The target is a cupin domain-containing protein from Psychrobacillus, and the sequence shown may be only one domain of it.

Target: MEYELLSPSSGKQMSFFKMIVSPGDGTEDPLMFHGGEECGFMLVGSLRLEIEGEVYFIDEGDSIYFDSSLPHRFTNDGDTNAVAVWTMTHSF

Starting antibody Fv, with variable heavy chain (HC) and light chain (LC), each numbered sequentially: VH: QVQLVQSGAEVKKPGSSVKVSCKASGYTSTSSVSNWVRQAPGQGLEWMGEINSQIGVVYYNEKFKAKATITADKSTSTAYMELSSLRSEDTAVYYCARGPKGNFSILEYWGQGTTVTVSS VL: DIQMTQSPSSLSASVGDRVTITCRASQDVNKFLNWYQQKPGKAPKLLIYYATRLQSGVPSRFSGSGSGTDFTFTISSLQPEDIATYFCQQGEYLPYTFGGGTKVEIK

Structure prediction before any mutation:
């Protein structure tokens, strides 16, 4: 996975970045969970998201929002790169 | 198998600076977020800040933002913290710590600590 | 900043006793609450994460409970090797904050 930070490197309440997820790549075990919220928008390709045991597929042009304290993971089950813009919040 | 190895103890004069290093080795199953935690003699633990070397974002505890500069070298799996304008109250053990992959706030792996002594 | 009020600050108990340590957060931290053990001259060691989950390799006599603001750490049967200082830490809000610690000794 590759990331490009689009918000300031001196961290604020929101981080905004571009993700490039190669085929078969994604987050691994254990499931991710952390404080805050996440929102994503697919530019190219698709991702499989698991959030609190429920599976969602987001395709090009789709968006998603979730509470990141819920256990979650995502993978690119396709055969081409998936490209998305993503934001995470941090509580202070 | 994960090891976080910190640079050795430092004895410094007031007004100088020190740069502590923390190299991750032995494995790859940790979070890319390196945390720094301070412990003054006989006292509790204070989180100083973190750097996510994968995304490139750094967060500071405001208490230490003017004192500490946190950086990382992704190619060597090494995090750094530089303390500037050292004073006697900066005498402490400085720990680096990392969480498990995917979990940022859990400090599972700790370096051995670097003692910084500031004396006149 | 989230204040973590840990109590007691110290305790003395006999081998085999049940030991209970509490942490109260000044705000709701959900289940983002960890417990660490620290022996003199050593780095802290993670025992419990996400309020209730036992870290791999940690003896089952250690446990954690709670969510929101009130958390409890328990040693079901105190052993000589459990002499240490114990800390809670919240991970919901930046900066992450630790409780003041509880020094546990054997009578």
């Amino acid at each position: 996975m590759e990331y490009e930070l689009l918000s300031p490197s001196s961290g604020k309440q929101m981080s905004f970045f571009k993700m490039i997820v190669s085929p078969g790549d994604g987050t691994e075990d254990p499931l991710m969970f952390h404080g805050g919220e996440e929102c994503g928008f697919m530019l190219v390709g698709s991702l499989r998201l698991e959030i609190e045991g429920e599976v969602y597929f987001i395709d090009e042009g789709d968006s998603i929002y979730f509470d990141s304290s819920l256990p979650h993971r995502f993978t690119n089950d396709g055969d081409t790169n998936a490209v998305a813009v993503w934001t995470m919040t941090h509580s202070f | 198998q994960v090891q976080l190895v910190q640079s050795g103890a430092e004895v410094k004069k007031p007004g100088s600076s020190v740069k502590v290093s923390c190299k991750a080795s032995g494995y790859t199953s940790t979070s890319s977020v390196s945390n720094w935690v301070r412990q003054a003699p006989g006292q509790g633990l204070e989180w100083m800040g973190e750097i996510n070397s994968q995304i490139g974002v750094v967060y500071y505890n405001e208490k230490f933002k003017a004192k500490a500069t946190i950086t990382a070298d992704k190619s060597t799996s090494t995090a750094y913290m530089e303390l500037s304008s050292l004073r006697s109250e900066d005498t402490a053990v400085y720990y680096c710590a990392r969480g498990p992959k995917g979990n940022f706030s859990i400090l599972e792996y700790w370096g051995q600590g670097t003692t910084v002594t500031v004396s006149s | 900043d989230i204040q973590m009020t840990q109590s007691p600050s110290s305790l003395s108990a006999s081998v085999g006793d049940r030991v209970t340590i509490t942490c109260r957060a000044s705000q709701d931290v959900n289940k983002f609450l960890n417990w660490y053990q620290q022996k003199p001259g050593k780095a802290p060691k993670l025992l419990i994460y996400y309020a209730t989950r036992l870290q791999s390799g940690v003896p089952s006599r250690f446990s954690g409970s709670g969510s929101g603001t009130d958390f409890t750490f328990t040693i079901s049967s105190l052993q000589p090797e459990d002499i240490a200082t114990y800390f809670c830490q919240q991970g919901e809000y930046l900066p992450y904050t630790f409780g003041g610690g509880t020094k546990v000794e054997i009578k």

Nothing here is tested in the laboratory: the structures and every effect on binding are a model's predictions.

## Variant 1: HC Gln54 and Val58

Two replacements come together in CDR-H2: HC p.Gln54Asp and HC p.Val58Ile. Gln54 lies against target Tyr3, while Val58 pairs backbone to backbone with target Ser9 and Gly11. The variant outperforms the starting design in silico and becomes the working design. Asp54 still meets Tyr3 and Ile58 keeps the backbone pairing, so the contacts do not explain the gain, nor can it be assigned to either replacement.

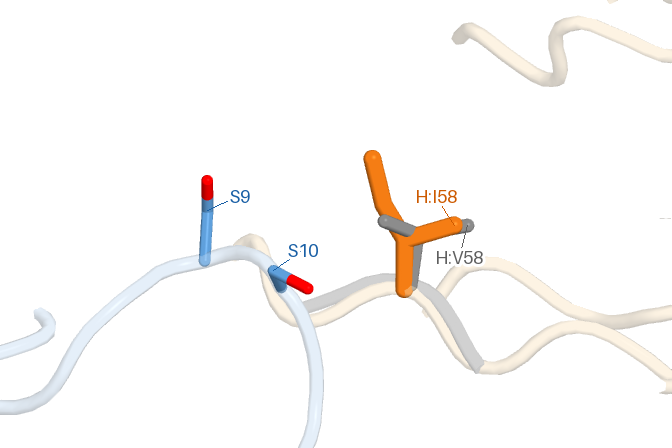
HC p.Val58Ile beside target Ser9 and Ser10, with the old side chain in gray, the new one in orange and the target in blue. Each close-up shows one of several predicted models, with close polar atoms joined by dashes; the description keeps to bonds found in a majority of the models.

## Variant 2: HC Asn103

In CDR-H3, HC p.Asn103Gln lengthens a polar side chain that rests on target Phe33. Predicted affinity stays about the same, and the working design is unchanged. Gln103 remains against Phe33 and its side chain adds a hydrogen bond to the backbone of target Leu31. Both residues carry the same amide group, which may be why the model hardly separates them.

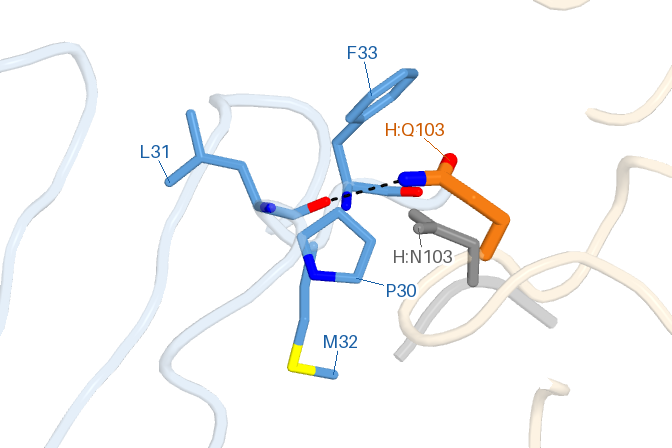
HC p.Asn103Gln near target Pro30, Leu31, Met32 and Phe33.

## Variant 3: HC Gly102

The neighboring replacement is HC p.Gly102Arg. Gly102 makes only slight contact with target Met32, Phe33 and His34. The variant is a poorer predicted binder, so it is not carried forward. Arg102 reaches target Tyr3 with a hydrogen bond and lies against Thr27 and Met32, yet these additions bring no predicted benefit. Placing a charged side chain beside greasy Met32 may be part of the cost.

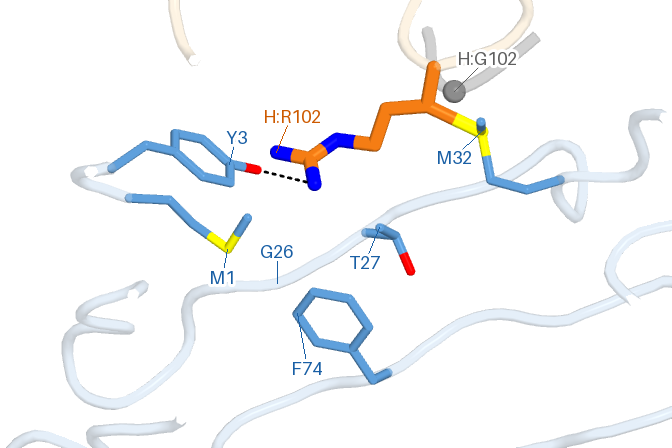
HC p.Gly102Arg with target Tyr3, Thr27 and Met32 among the residues drawn.

## Variant 4: HC Asp54 and LC Glu92

HC p.Asp54Gln restores the original residue, while LC p.Glu92Tyr puts an aromatic ring in CDR-L3. Asp54 touches target Tyr3; Glu92 only grazes target Gly35 and Ser91. By the model, the pair is neither more nor less likely to bind, and the working design keeps Asp54 and Glu92. Gln54 still meets Tyr3, and Tyr92 now rests on Gly35. One effect could be masking another, but neither contact changes much.

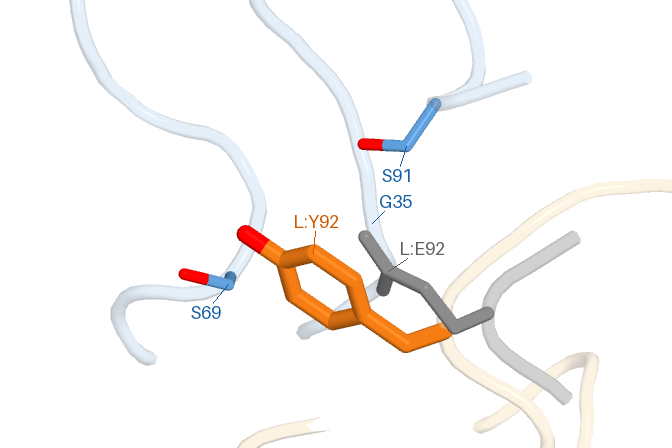
LC p.Glu92Tyr near target Gly35, Ser69 and Ser91.

## Variant 5: HC Phe104, LC Tyr50 and LC Tyr93

Three aromatic residues change: HC p.Phe104Leu, LC p.Tyr50Asn and LC p.Tyr93Phe. Phe104 lies against target His34 and Met88, Tyr50 against Phe33, and Tyr93 against Ser91 and Phe92. The variant is predicted to bind worse and is set aside. Leu104 loses Met88, while Asn50 and Phe93 keep their partners. Lost aromatic surface may contribute, but the three effects cannot be separated.

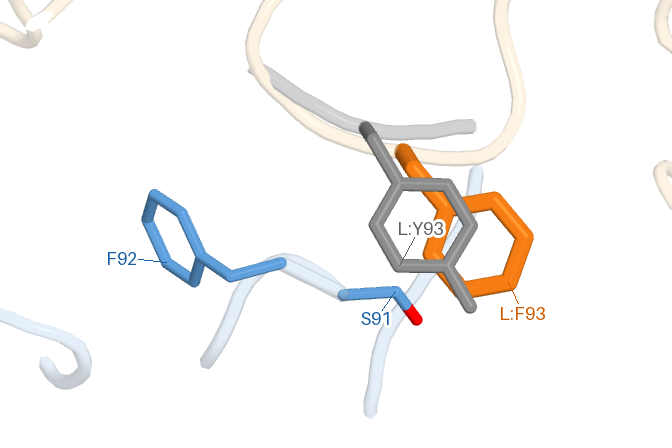
LC p.Tyr93Phe against target Ser91 and Phe92.

## Variant 6: HC Phe104

Here HC p.Phe104Pro stands alone, replacing the large ring that touches target His34 and Met88. Predicted affinity rises, and Pro104 enters the working design. It sits against target Ser91 and Phe92 instead. Nearby, the HC Glu50 side chain gains a hydrogen bond to Ser91, HC Asn52 gains one to the backbone of Phe92, and HC Ile55 also reaches Phe92. HC Tyr59 gives up His90 and Phe92. The smaller proline probably leaves room for this closer CDR-H2 arrangement.

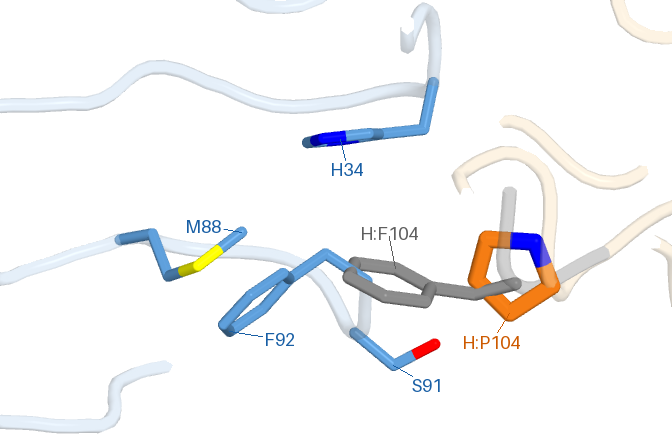
HC p.Phe104Pro with target His34, Met88, Ser91 and Phe92.

## Variant 7: HC Ile58, HC Pro104 and LC Phe32

This variant joins HC p.Ile58Tyr, HC p.Pro104Val and LC p.Phe32Asp. Ile58 pairs through its backbone with target Ser9 and Gly11, Pro104 lies against Ser91 and Phe92, and Phe32 covers Phe33, His34 and Ser69. In silico it underperforms the working design by a wide margin, so none of the three is kept. Tyr58 and Val104 hold their contacts, and Tyr58 adds some with Ser9 and Ser10. Asp32 gives up all three of Phe32's partners for Gly35. Swapping an aromatic ring for a small charge is a likely cost, though not an isolated one.

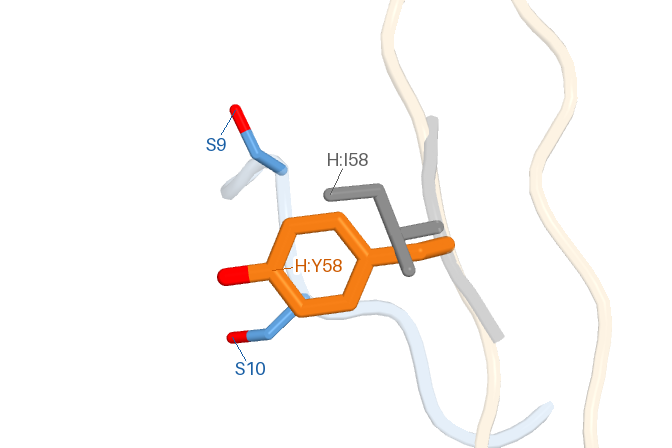
HC p.Ile58Tyr beside target Ser9 and Ser10.

## Variant 8: HC Asn52 and Tyr59

HC p.Asn52Arg and HC p.Tyr59Asn both fall in CDR-H2. The Asn52 side chain hydrogen-bonds to the backbone of target Phe92; Tyr59 covers Gly11, Lys12 and Gln13 and hydrogen-bonds to the backbone of Ser15. The pair is a far poorer predicted binder, and the working design stands. Arg52 moves onto His90, Asn59 keeps only slight contacts, and HC Glu50 loses its bond to Ser91. Asn59 is probably too small to replace the tyrosine's coverage, but the share of each replacement is unknown.

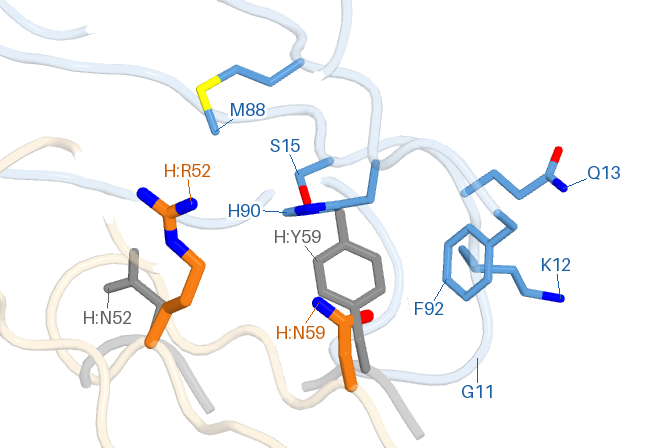
HC p.Tyr59Asn and HC p.Asn52Arg around target Lys12, Gln13, His90 and Phe92.

## Variant 9: HC Gly102

HC p.Gly102Phe is a single replacement at a glycine that now pairs backbone to backbone with target Phe33. The model makes it less likely to bind, and Gly102 stays. Phe102 keeps that pairing and adds contact with Pro30 and Phe33. However, the hydrogen bonds from HC Glu50 to Ser91 and from HC Asn52 to the Phe92 backbone disappear, as does Ile55's contact with Phe92. Those losses may outweigh the added greasy surface.

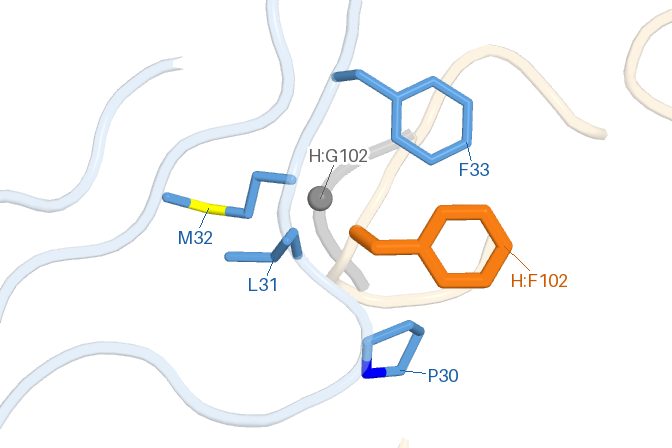
HC p.Gly102Phe near target Pro30, Leu31, Met32 and Phe33.

## Variant 10: HC Glu50, LC Tyr50 and LC Leu94

The replacements are HC p.Glu50Pro, LC p.Tyr50Thr and LC p.Leu94Phe. HC Glu50 hydrogen-bonds to target Ser91, LC Tyr50 lies on Phe33, and LC Leu94 just reaches Gln13. Together they are predicted to bind worse, and all three are dropped. Pro50 touches Phe92, Thr50 still touches Phe33, and Phe94 spreads over His90, Ser91 and Phe92 while its backbone bonds to Gln13. Proline's side chain cannot replace glutamate's hydrogen bond, a plausible part of the loss.

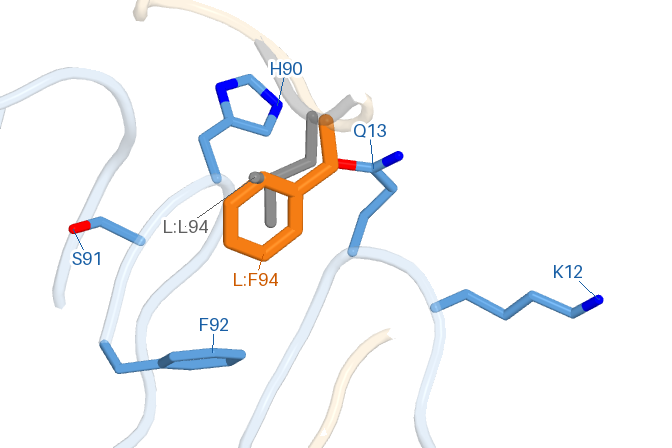
LC p.Leu94Phe with target Gln13, His90, Ser91 and Phe92 among the residues drawn.

## Variant 11: HC Val33, LC Phe32 and LC Tyr96

HC p.Val33Phe, LC p.Phe32His and LC p.Tyr96Asn are made together. Val33 lightly meets target Ser91 and Phe92; Phe32 covers Phe33, His34 and Ser69; Tyr96 rests on His90 and hydrogen-bonds to Ser91. Predicted affinity falls steeply, leaving the working design as it was. The modelled binder shifts on the target. Phe33 and Asn96 make no lasting contact, and His32 keeps only Ser69. Less aromatic surface on the light chain may matter, but the shift blurs any single cause.

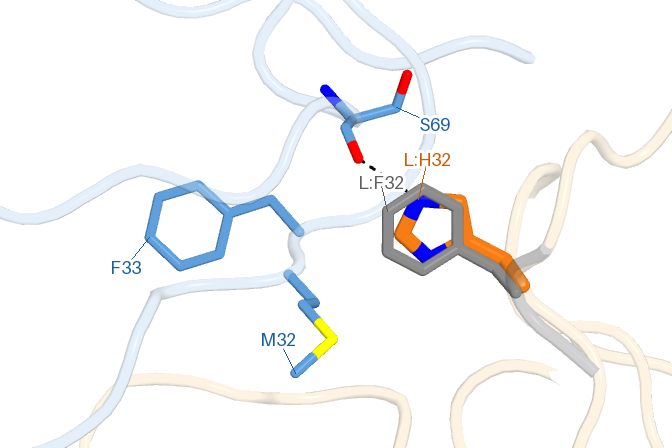
LC p.Phe32His near target Met32, Phe33 and Ser69, with the old binder laid onto the new pose.

## Variant 12: HC Val57, HC Gly102 and LC Glu92

HC p.Gly102Phe returns, now with HC p.Val57Leu and LC p.Glu92Gln. Val57 lies against target Leu5 and Ser15, Gly102 pairs with the Phe33 backbone, and Glu92 makes slight contact with Gly35, Gly36 and His90. The trio is a better predicted binder and becomes the working design. Leu57 and Gln92 keep their partners, while Phe102 again adds Pro30 and Phe33. This time the Glu50 and Asn52 hydrogen bonds survive. Since Phe102 alone does worse, the gain depends on at least one companion; Leu57's extra greasy bulk near Leu5 is a possible contributor.

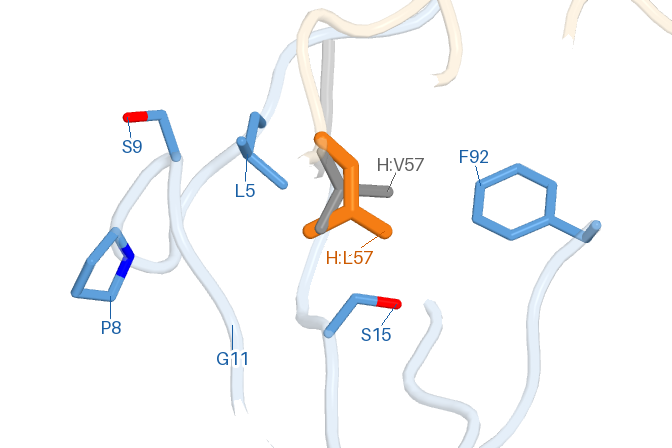
HC p.Val57Leu with target Leu5 and Ser15 among the residues drawn.

## Variant 13: HC Pro104

HC p.Pro104Met tests a longer, flexible side chain where proline rests on target Ser91 and Phe92. The result is a far poorer predicted binder, and Pro104 remains. Met104 finds no lasting contact. The hydrogen bonds from HC Glu50 and Asn52 vanish too, along with Ile55's hold on Phe92. Methionine's greater length probably disturbs this compact spot.

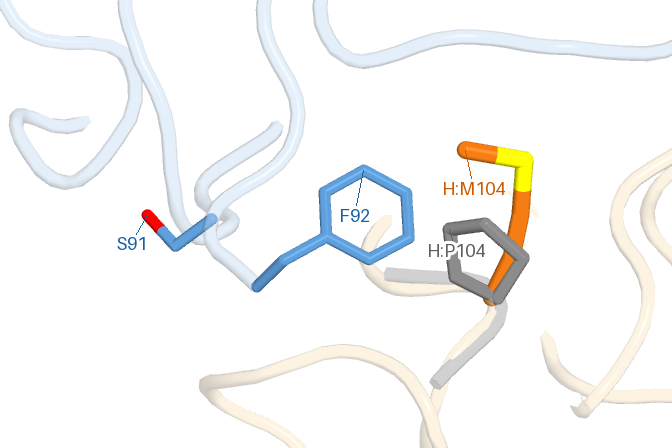
HC p.Pro104Met beside target Ser91 and Phe92.

## Variant 14: HC Asn52

HC p.Asn52Thr isolates the residue whose side chain hydrogen-bonds to the backbone of target Phe92. By the model it is much less likely to bind, so asparagine is retained. Thr52 has no lasting contact, the binder shifts, and HC Glu50 loses Ser91 as well. Threonine lacks asparagine's amide group, which likely explains the missing bond.

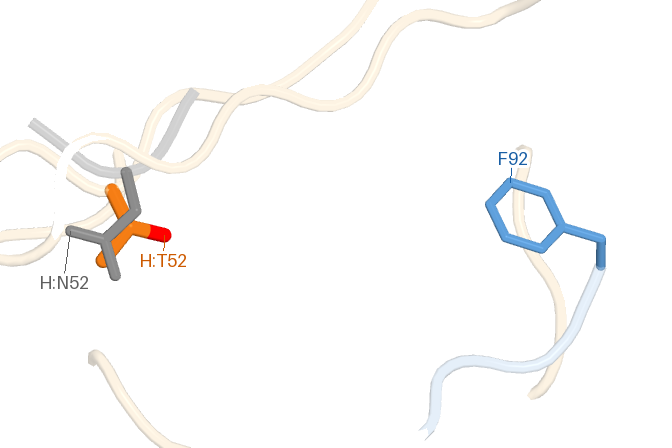
HC p.Asn52Thr near target Phe92.

## Variant 15: HC Tyr59

HC p.Tyr59Glu removes a ring that covers target Gly11, Lys12 and Gln13. The variant is predicted to bind much worse, and Tyr59 stays in the working design. Glu59 makes only slight contact with Lys12, and HC Ile58 loses its backbone pairing with Gly11. Opposite charge toward the lysine evidently does not rescue the prediction; losing the broad aromatic surface is the likelier cost.

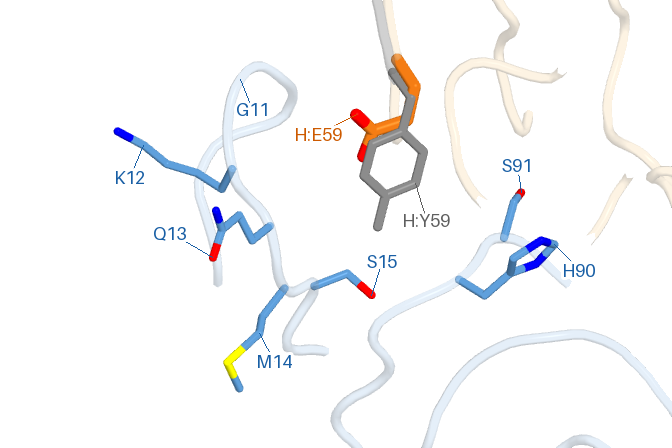
HC p.Tyr59Glu around target Gly11, Lys12 and Gln13.

## Variant 16: HC Ile55

HC p.Ile55Leu exchanges two greasy side chains of equal size but different branching. Ile55 touches target Tyr3, Leu5, Phe17 and Phe92. In silico the variant underperforms badly, and isoleucine is kept. Leu55 retains only Tyr3 and Phe17, and the Glu50 and Asn52 hydrogen bonds are gone. Shape, rather than greasiness, seems to decide the fit.

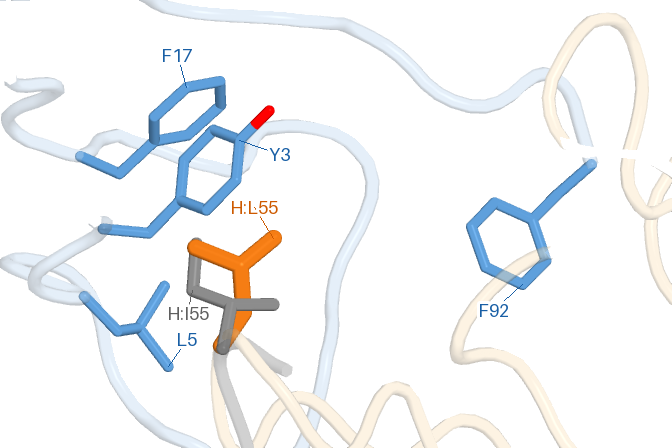
HC p.Ile55Leu with target Tyr3, Leu5, Phe17 and Phe92.

## Variant 17: HC Glu50 and Asn52

HC p.Glu50Ser and HC p.Asn52Tyr replace both polar anchors: Glu50, bonded to target Ser91, and Asn52, bonded to the Phe92 backbone. Predicted affinity drops sharply, and neither is adopted. Ser50 makes no lasting contact; Tyr52 hydrogen-bonds to His90 instead. Serine is probably too short to reach Ser91, but the pair does not show how much each replacement costs.

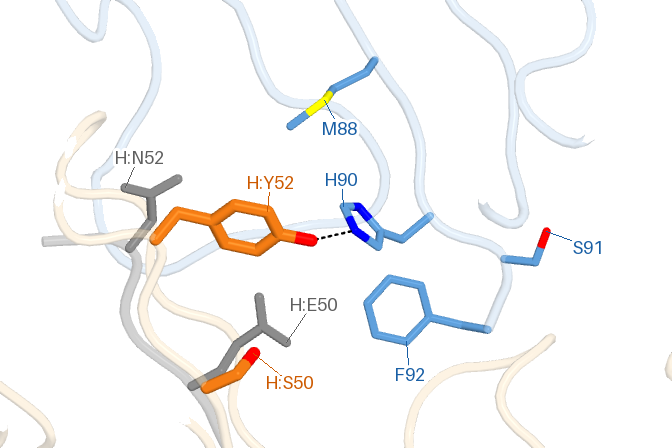
HC p.Asn52Tyr and HC p.Glu50Ser near target His90, Ser91 and Phe92.

## What this target wants from a binder

The overall best is the working design from variant 12, a far better predicted binder than the start. It carries HC p.Gln54Asp, p.Val57Leu, p.Val58Ile, p.Gly102Phe and p.Phe104Pro, and LC p.Glu92Gln.

Final design: VH: QVQLVQSGAEVKKPGSSVKVSCKASGYTSTSSVSNWVRQAPGQGLEWMGEINSDIGLIYYNEKFKAKATITADKSTSTAYMELSSLRSEDTAVYYCARGPKFNPSILEYWGQGTTVTVSS VL: DIQMTQSPSSLSASVGDRVTITCRASQDVNKFLNWYQQKPGKAPKLLIYYATRLQSGVPSRFSGSGSGTDFTFTISSLQPEDIATYFCQQGQYLPYTFGGGTKVEIK

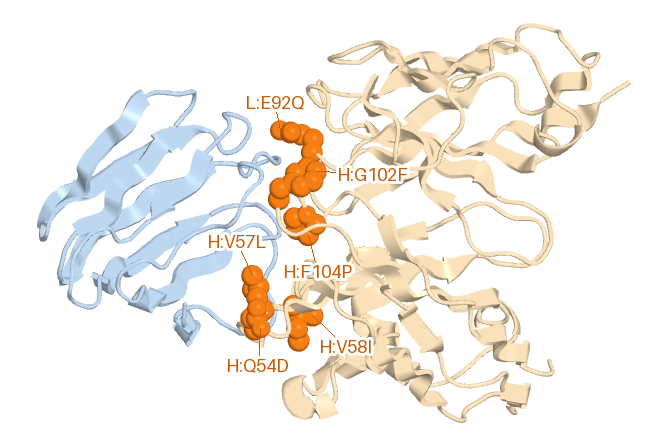
The whole final complex, with the target in pale blue, the binder in pale orange and the side chains that differ from the start as orange spheres.

The predictions favor a CDR-H2 that combines greasy contact with exact polar anchors. HC Ile55 fits among target Tyr3, Leu5, Phe17 and Phe92, and even leucine is costly there. HC Asn52 needs its amide to hold the Phe92 backbone. HC Tyr59 should stay broad and aromatic over Gly11, Lys12 and Gln13. HC Glu50, bonded to Ser91, also looks worth keeping, though it changes only alongside other residues.

In CDR-H3, compact proline suits position 104, against Ser91 and Phe92; methionine is strongly disfavored. Position 102 depends on context: phenylalanine fails alone but belongs to the best combination, while arginine does worse. HC Lys101, never varied, forms a salt bridge with target Glu28.

On the light chain, keep aromatic Phe32 over Phe33, His34 and Ser69, and Tyr96 beside His90. Variants that lose them are predicted to do far worse, although always with other replacements. HC positions 54 and 103 appear more tolerant, the first judged only from combinations. Above all, avoid trading the CDR-H2 anchors for new contacts elsewhere: added contacts alone often fail to raise predicted affinity.